# A minibinder against a viral ribbon-helix-helix repressor

Our starting design is an 87-residue minibinder that lays one strand alongside the strand of its target and covers the neighbouring hydrophobic surface with a helix. The target is a ribbon-helix-helix protein repressor from a viral metagenome.

Target sequence: MNKFRIQFDISDNVLCQLKQWKEKGGYSSYGEVFKKALALYKLVVEETSKGGQILLINKKKEKQLIIL

Starting design: SERITIEEKVKGEEGEEVEISVTQGDDGVTVTIEVSGKSSPRKLVKKAKKAAKEAIKEAKKRGAPEEVIIAIQLAFFALILLILQNS

The predicted pose of the binder on its target:
Amino acid sequence: MNKFRIQFDISDNVLCQLKQWKEKGGYSSYGEVFKKALALYKLVVEETSKGGQILLINKKKEKQLIIL
Amino acid sequence: SERITIEEKVKGEEGEEVEISVTQGDDGVTVTIEVSGKSSPRKLVKKAKKAAKEAIKEAKKRGAPEEVIIAIQLAFFALILLILQNS
């Protein structure tokens, strides 16, 4: 018999921010925002654990090192 | 103003049970989802989705702020990930 339990305690501040991100990004659901955030986090952690670096490159081709 | 508490229970044909508890506090929302049964992960997810939809419907009926609905949706998505990773 399988049993799964989850509890989410989410502040109003975080919920408001998620609403803004969904609207700005044009996503159809908050799950999409959550999934994309996890995918980005996973990519950064995996690459840096191998000794790699994550660089943010803006329109001016300026580079910023991303450190988590 | 009144504090919102929502509880939904969905029972499947094969003894699946889903229970959702939603509590709106002063500064945030707590959502607890519990799913049990012998059914496949896919069937458990389907029942959990039904329960989440009923909780959202009840929240809207009570005039709950959008933050409550967002919290339910996120908790449900996180539960799906948990179920599928343990398949």

Every structure here is computed, and we judge each edit by a model's assessment of the predicted interface, with nothing measured.

The binder's third strand, from Val29 to Gly37, forms backbone hydrogen bonds with target Ile10, Phe8, Ile6, Phe4 and Asn2. Its second helix meets target Phe4, Ile6, Phe8, Leu15, Tyr30 and Phe34, while Leu44 reaches Phe4 from the first helix. Edits always refer to the binder, and each design is built on, and compared with, the best design so far.

## S36D+L44P

With S36D+L44P, the design is far less likely to bind, by the model. Beforehand, binder Ser36 touches target Lys3 and Leu44 rests against target Phe4; afterwards, there is no reliable pose to inspect. Proline disrupts helices, which makes L44P a plausible cause, though the edits are not separated.

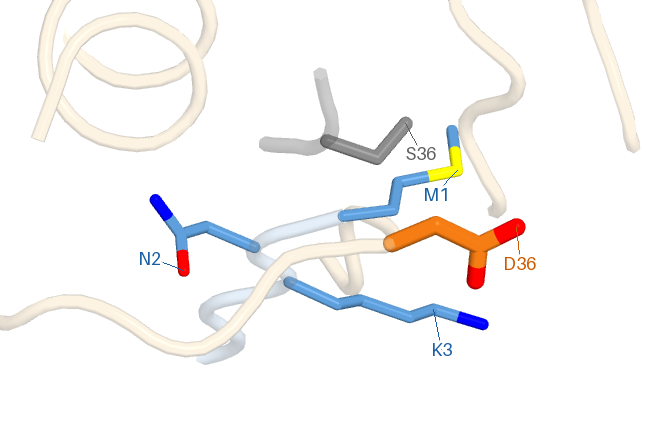
S36D near target Met1, Asn2 and Lys3, with the variant overlaid on the earlier pose, the old side chain gray, the new one orange and target residues blue. The close-ups each come from a single predicted structure, whose polar contacts are dashed; the text follows the consensus of the predictions, so the two can differ.

## Q24K

Q24K raises the predicted affinity. Gln24, on the binder's second strand, has no lasting contact with the target, whereas lysine forms a salt bridge with target Asp12. Binder Ala71 also picks up target Leu15. The added charge pair is the likely explanation, and we carry Q24K forward.

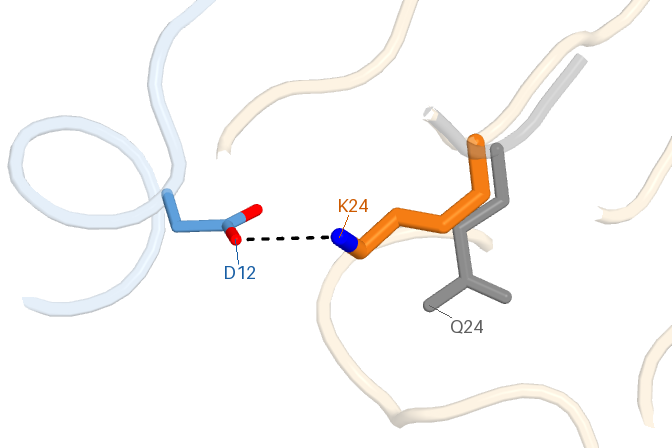
Q24K beside target Asp12.

## D26H+G37A+L44F+F77Y

The combination D26H+G37A+L44F+F77Y underperforms in silico. Binder position 26 still only grazes target Asp12, and Ala37 keeps the backbone bond to target Asn2. Phe44 adds target Asn2 to its Phe4 contact, and Tyr77 adds target Ser29 to Tyr30 and Gly31. These gains do not explain the decline, and we drop all four edits.

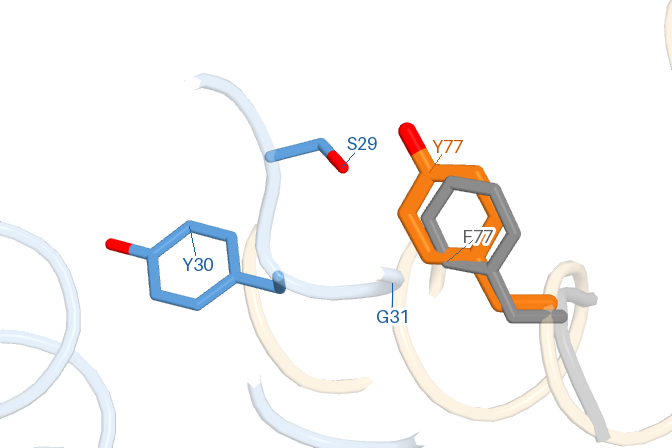
F77Y with target Ser29, Tyr30 and Gly31.

## D27N+I80A

D27N+I80A is predicted to be tolerated, without benefit. Binder loop residue 27 bonds to target Asp12 through its backbone, which asparagine does equally well. Helix position 80 has no regular target contact with either side chain. Neither edit is kept.

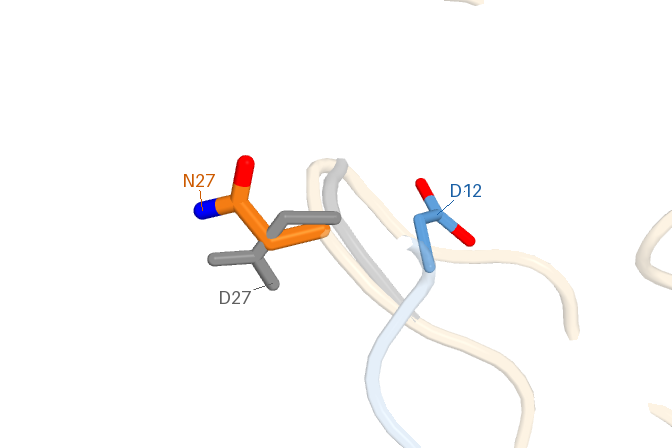
D27N next to target Asp12.

## L79I

L79I leaves the predicted affinity about level. Both isomers lie against target Phe4 and Ile6, so this helix site seems to accept either hydrophobic shape. Elsewhere, binder Lys38 gains target Met1 and Leu44 loses target Phe4. Leucine stays.

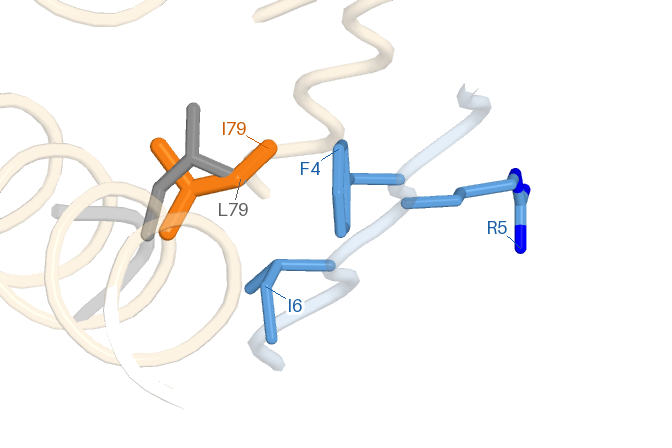
L79I facing target Phe4, Arg5 and Ile6.

## A78M+L79I

For A78M+L79I, the predicted effect is neutral. Binder Ala78 touches target Phe8 and Phe34, and the longer methionine also reaches Ile6. Ile79 adds target Arg5, but binder Thr32 and Leu44 lose their contacts with target Arg5 and Phe4, respectively. The gains and losses may cancel, and we leave this pair behind.

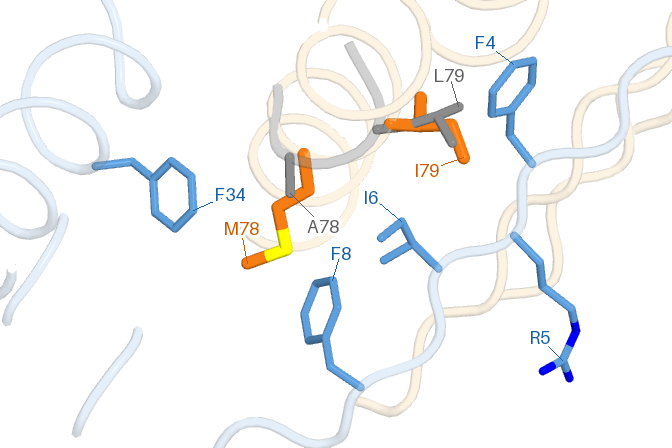
A78M and L79I among target Phe4, Arg5, Ile6, Phe8 and Phe34.

## D27N

On its own, D27N makes no appreciable difference in silico. The backbone hydrogen bond to target Asp12 persists, and removing the binder's nearby negative charge brings no evident reward. We keep aspartate.

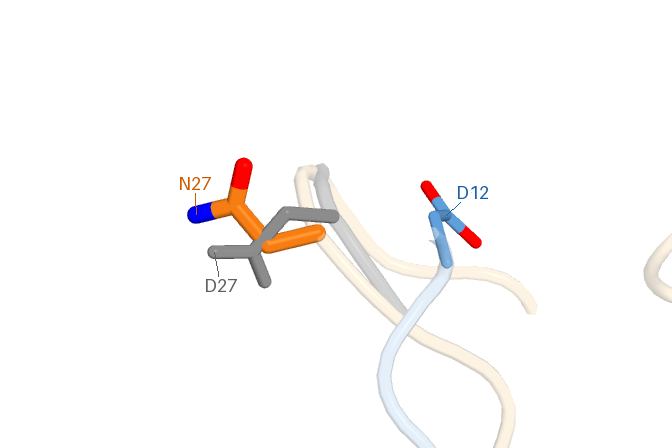
D27N and target Asp12.

## A75G+A78M

A75G+A78M is predicted to be advantageous. Binder position 75 only brushes target Ile6 and Phe8, before and after, while Met78 contacts Phe8 and gives up alanine's contact with Phe34. Around them, binder Val31 gains packing against target Phe8, Thr32 shifts from target Arg5 to Gln7, and Glu66 hydrogen-bonds to target Tyr30, although contacts with target Leu15 and Gly31 are lost.

Methionine gave no gain alongside L79I, so perhaps glycine, roughly one helical turn away, makes room for it. We have not seen A75G alone, and the pair goes forward together.

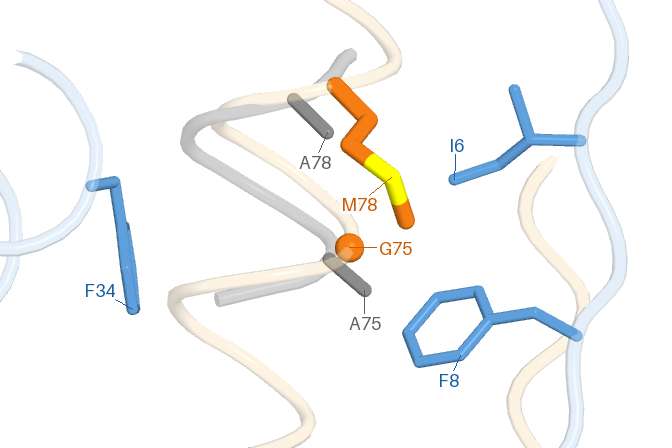
A78M and A75G with target Ile6, Phe8 and Phe34.

## T32E

With T32E, binding is about as likely as before, by the model. Glutamate on the binder's pairing strand lies against target Gln7, just as threonine does, and forms no salt bridge here. This design is set aside.

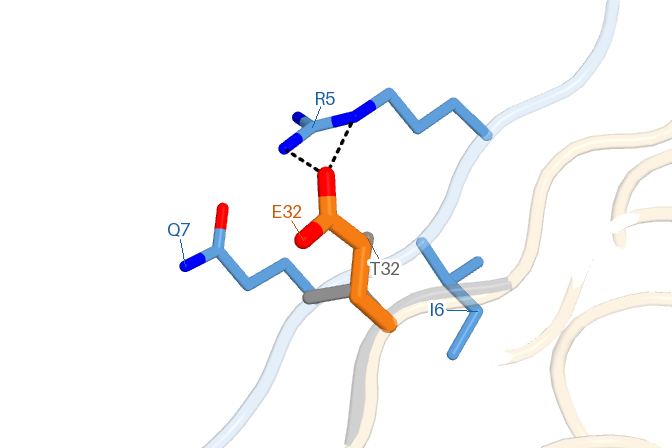
T32E across from target Arg5, Ile6 and Gln7.

## K24I+E67D+I70L+L82Y

Predicted affinity is much lower with K24I+E67D+I70L+L82Y, and the model finds no convincing pose. Isoleucine cannot replace binder Lys24's salt bridge to target Asp12. The other edits alter helix contacts: Glu67 with target Leu15, Ile70 with target Leu15, Leu18, Lys19 and Tyr30, and Leu82 with target Phe4. We cannot apportion the damage, and reject the set.

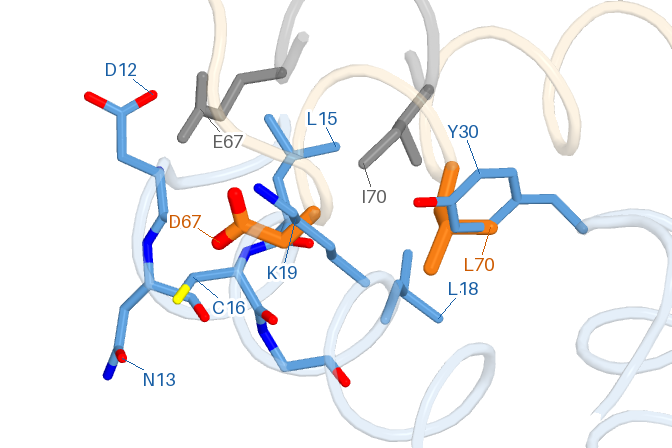
I70L and E67D, overlaid on the earlier pose, near target Asp12, Leu15, Leu18, Lys19 and Tyr30.

## D27N+L81H

The predicted effect of D27N+L81H is negative. Binder Asn27 retains the backbone bond to target Asp12, and His81 packs against target Leu38, which leucine hardly reaches. Met78 gains target Phe34, but Ile70 loses target Leu18, Leu74 loses target Phe8, and Glu67 sits near the like-charged target Asp12. Since D27N was neutral earlier, histidine may fit poorly in these surroundings. We discard the pair.

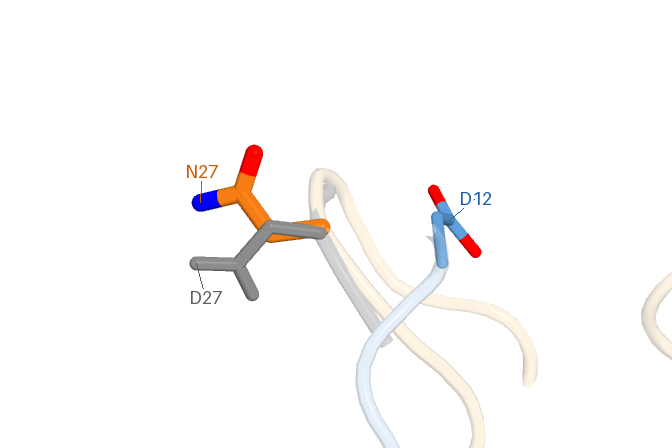
D27N alongside target Asp12.

## T30S+T32E+F77A+L81H

T30S+T32E+F77A+L81H outperforms the best design so far in silico. On the binder's strand, Ser30 keeps threonine's hydrogen bond to target Asp9 with less packing, and Glu32 now forms a salt bridge with target Arg5 while still touching Gln7. On the helix, Ala77 gives up phenylalanine's contacts with target Phe34 and Lys35, while His81 goes from grazing target Leu38 to packing against both Leu38 and Phe34.

T32E was neutral alone and L81H belonged to a losing pair, so context appears to matter. Removing the ring at 77 may let histidine settle one turn along, but no single edit earns the credit. All four go forward.

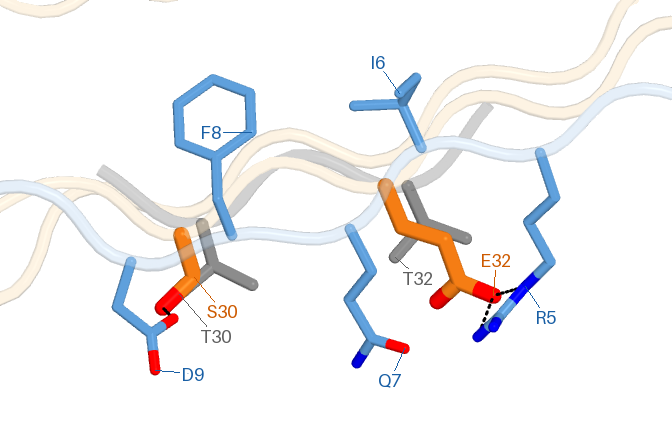
T32E and T30S opposite the target strand from Arg5 to Asp9.

## H81W

H81W is predicted to be tolerated but no better. Tryptophan meets the same target residues as histidine, Phe34 and Leu38, and binder Asn86 gains target Phe4. There seems to be room for the larger ring but little reward for it, so histidine remains.

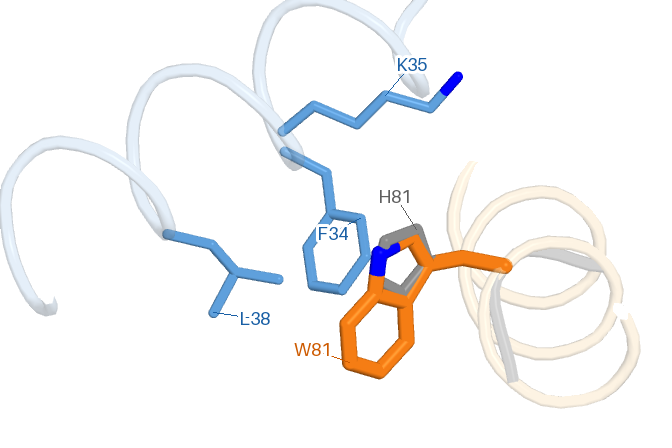
H81W near target Phe34, Lys35 and Leu38.

## G28M+E32D+E34G+I83V

Predicted affinity barely moves with G28M+E32D+E34G+I83V. Binder Met28 reaches target Asp9, Asp32 preserves the salt bridge to target Arg5, and Val83 still touches target Phe4. Gly34 loses glutamate's salt bridge to target Lys3, so that pairing is either dispensable or compensated for. None of these edits is retained.

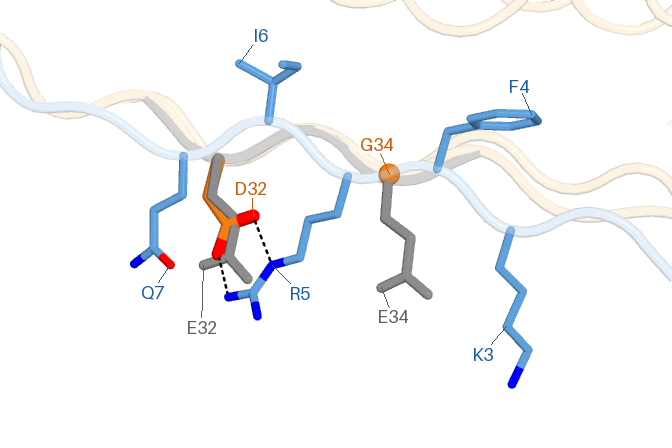
E32D and E34G along the target strand from Lys3 to Gln7.

## S36V+K46R

S36V+K46R performs on a par with the best design so far in silico. Valine suits a strand, and binder Val36 adds target Met1 to serine's Lys3 contact. Position 46, in the first helix, makes no consistent target contact either way. We keep neither edit.

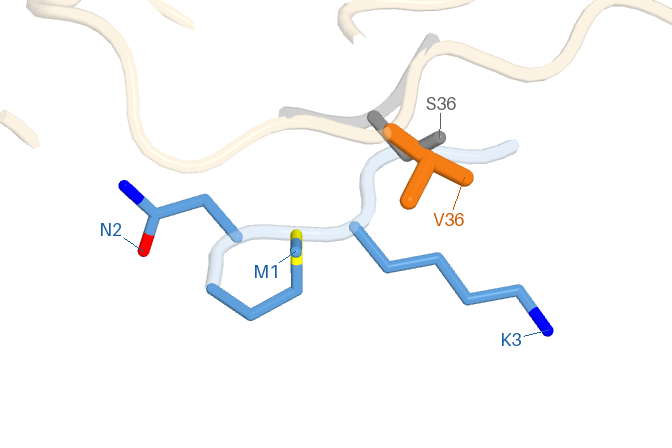
S36V beside target Met1, Asn2 and Lys3.

## D27N

In this background, the predicted effect of D27N is again neutral. The backbone bond to target Asp12 holds, as we might expect of an interaction that uses no side chain, and binder Leu82 gains target Ile6. Aspartate stays.

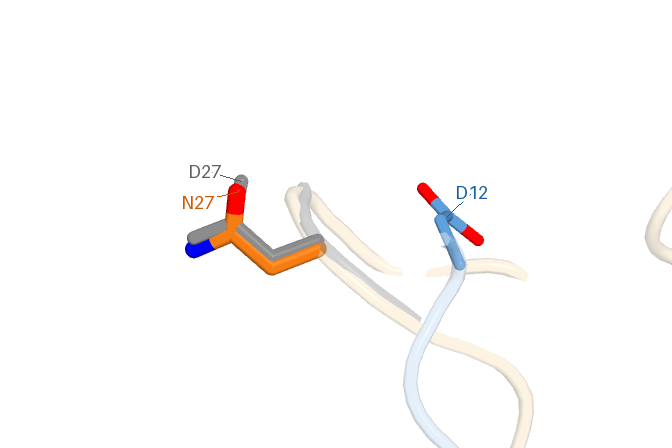
D27N shown with target Asp12.

## G37L+E66Y

G37L+E66Y is predicted to be severely damaging. Binder Leu37 keeps the backbone bond to target Asn2 and now presses against Asn2, Lys3 and Phe4, while neighbouring Ser36 and Leu44 lose their target contacts. Tyr66 still touches target Lys19 but cannot form glutamate's salt bridge. Crowding at the strand's end, the lost charge pair or both could be responsible, and we drop the design.

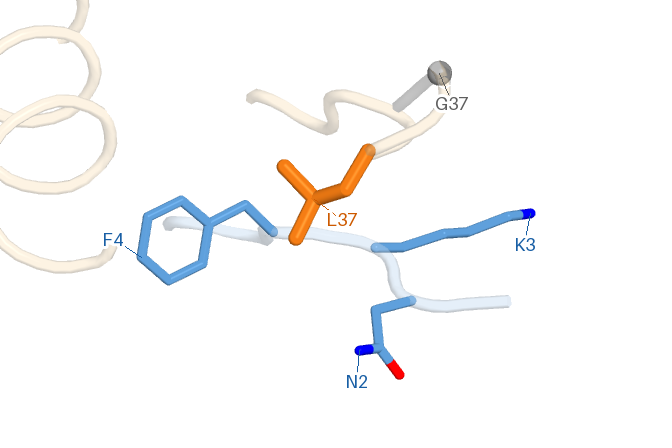
G37L by target Asn2, Lys3 and Phe4, with the old binder overlaid on the new pose.

## L44R+I70Q

L44R+I70Q makes binding much less likely, by the model. Binder Arg44 scarcely reaches target Phe4, which leucine packs against. Gln70 keeps target Tyr30 but loses Leu15 and Lys19, and binder Glu66 also loses packing against Lys19. Both edits put polar groups where hydrophobic side chains served, which probably explains the loss. Neither is kept.

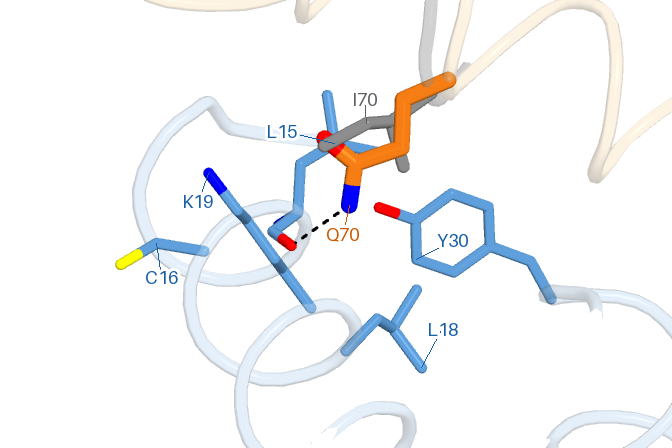
I70Q with target Leu15, Cys16, Leu18, Lys19 and Tyr30.

## The final design and what the predictions favor

The best design overall carries Q24K+T30S+T32E+A75G+F77A+A78M+L81H. It far outperforms the starting design in silico, with a confidently predicted interface.

Final design: SERITIEEKVKGEEGEEVEISVTKGDDGVSVEIEVSGKSSPRKLVKKAKKAAKEAIKEAKKRGAPEEVIIAIQLGFAMLIHLILQNS

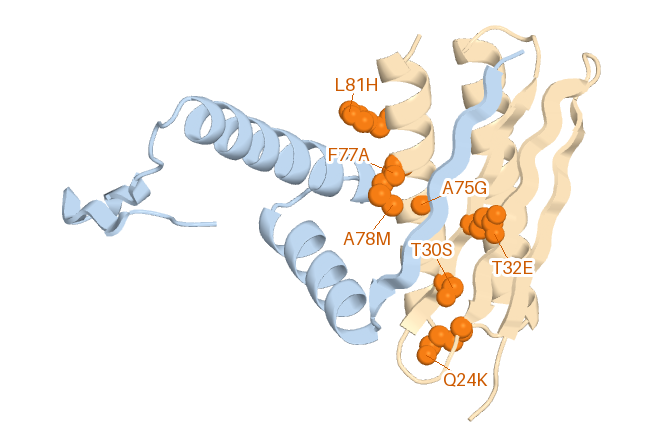
The whole final complex, with the target pale blue, the binder pale orange and side chains that differ from the start as orange spheres.

The predictions favor a binder strand, positions 29 to 37, paired along the target's backbone, with hydrophobic side chains beside it. Binder Leu44, Leu79, Leu82 and Ile83 cover target Phe4; Leu74 and Met78 cover Phe8; and Ile70 spans Leu15 and Tyr30. Small residues at 75 and 77 accompany methionine at 78 and histidine or tryptophan at 81, the latter position facing target Phe34 and Leu38.

Around this core, the model favors complementary charges. The clearest case is binder Lys24 against target Asp12, and the final design also pairs an acid at 32 with target Arg5 and Glu66 with target Lys19.

The predictions argue against proline or charge at binder position 44, a polar residue at 70, enlarging Gly37, and removing the charges at 24 or 66, although each warning comes from combined edits. Extra contacts alone often bring no predicted gain, so judge each side chain together with its neighbours.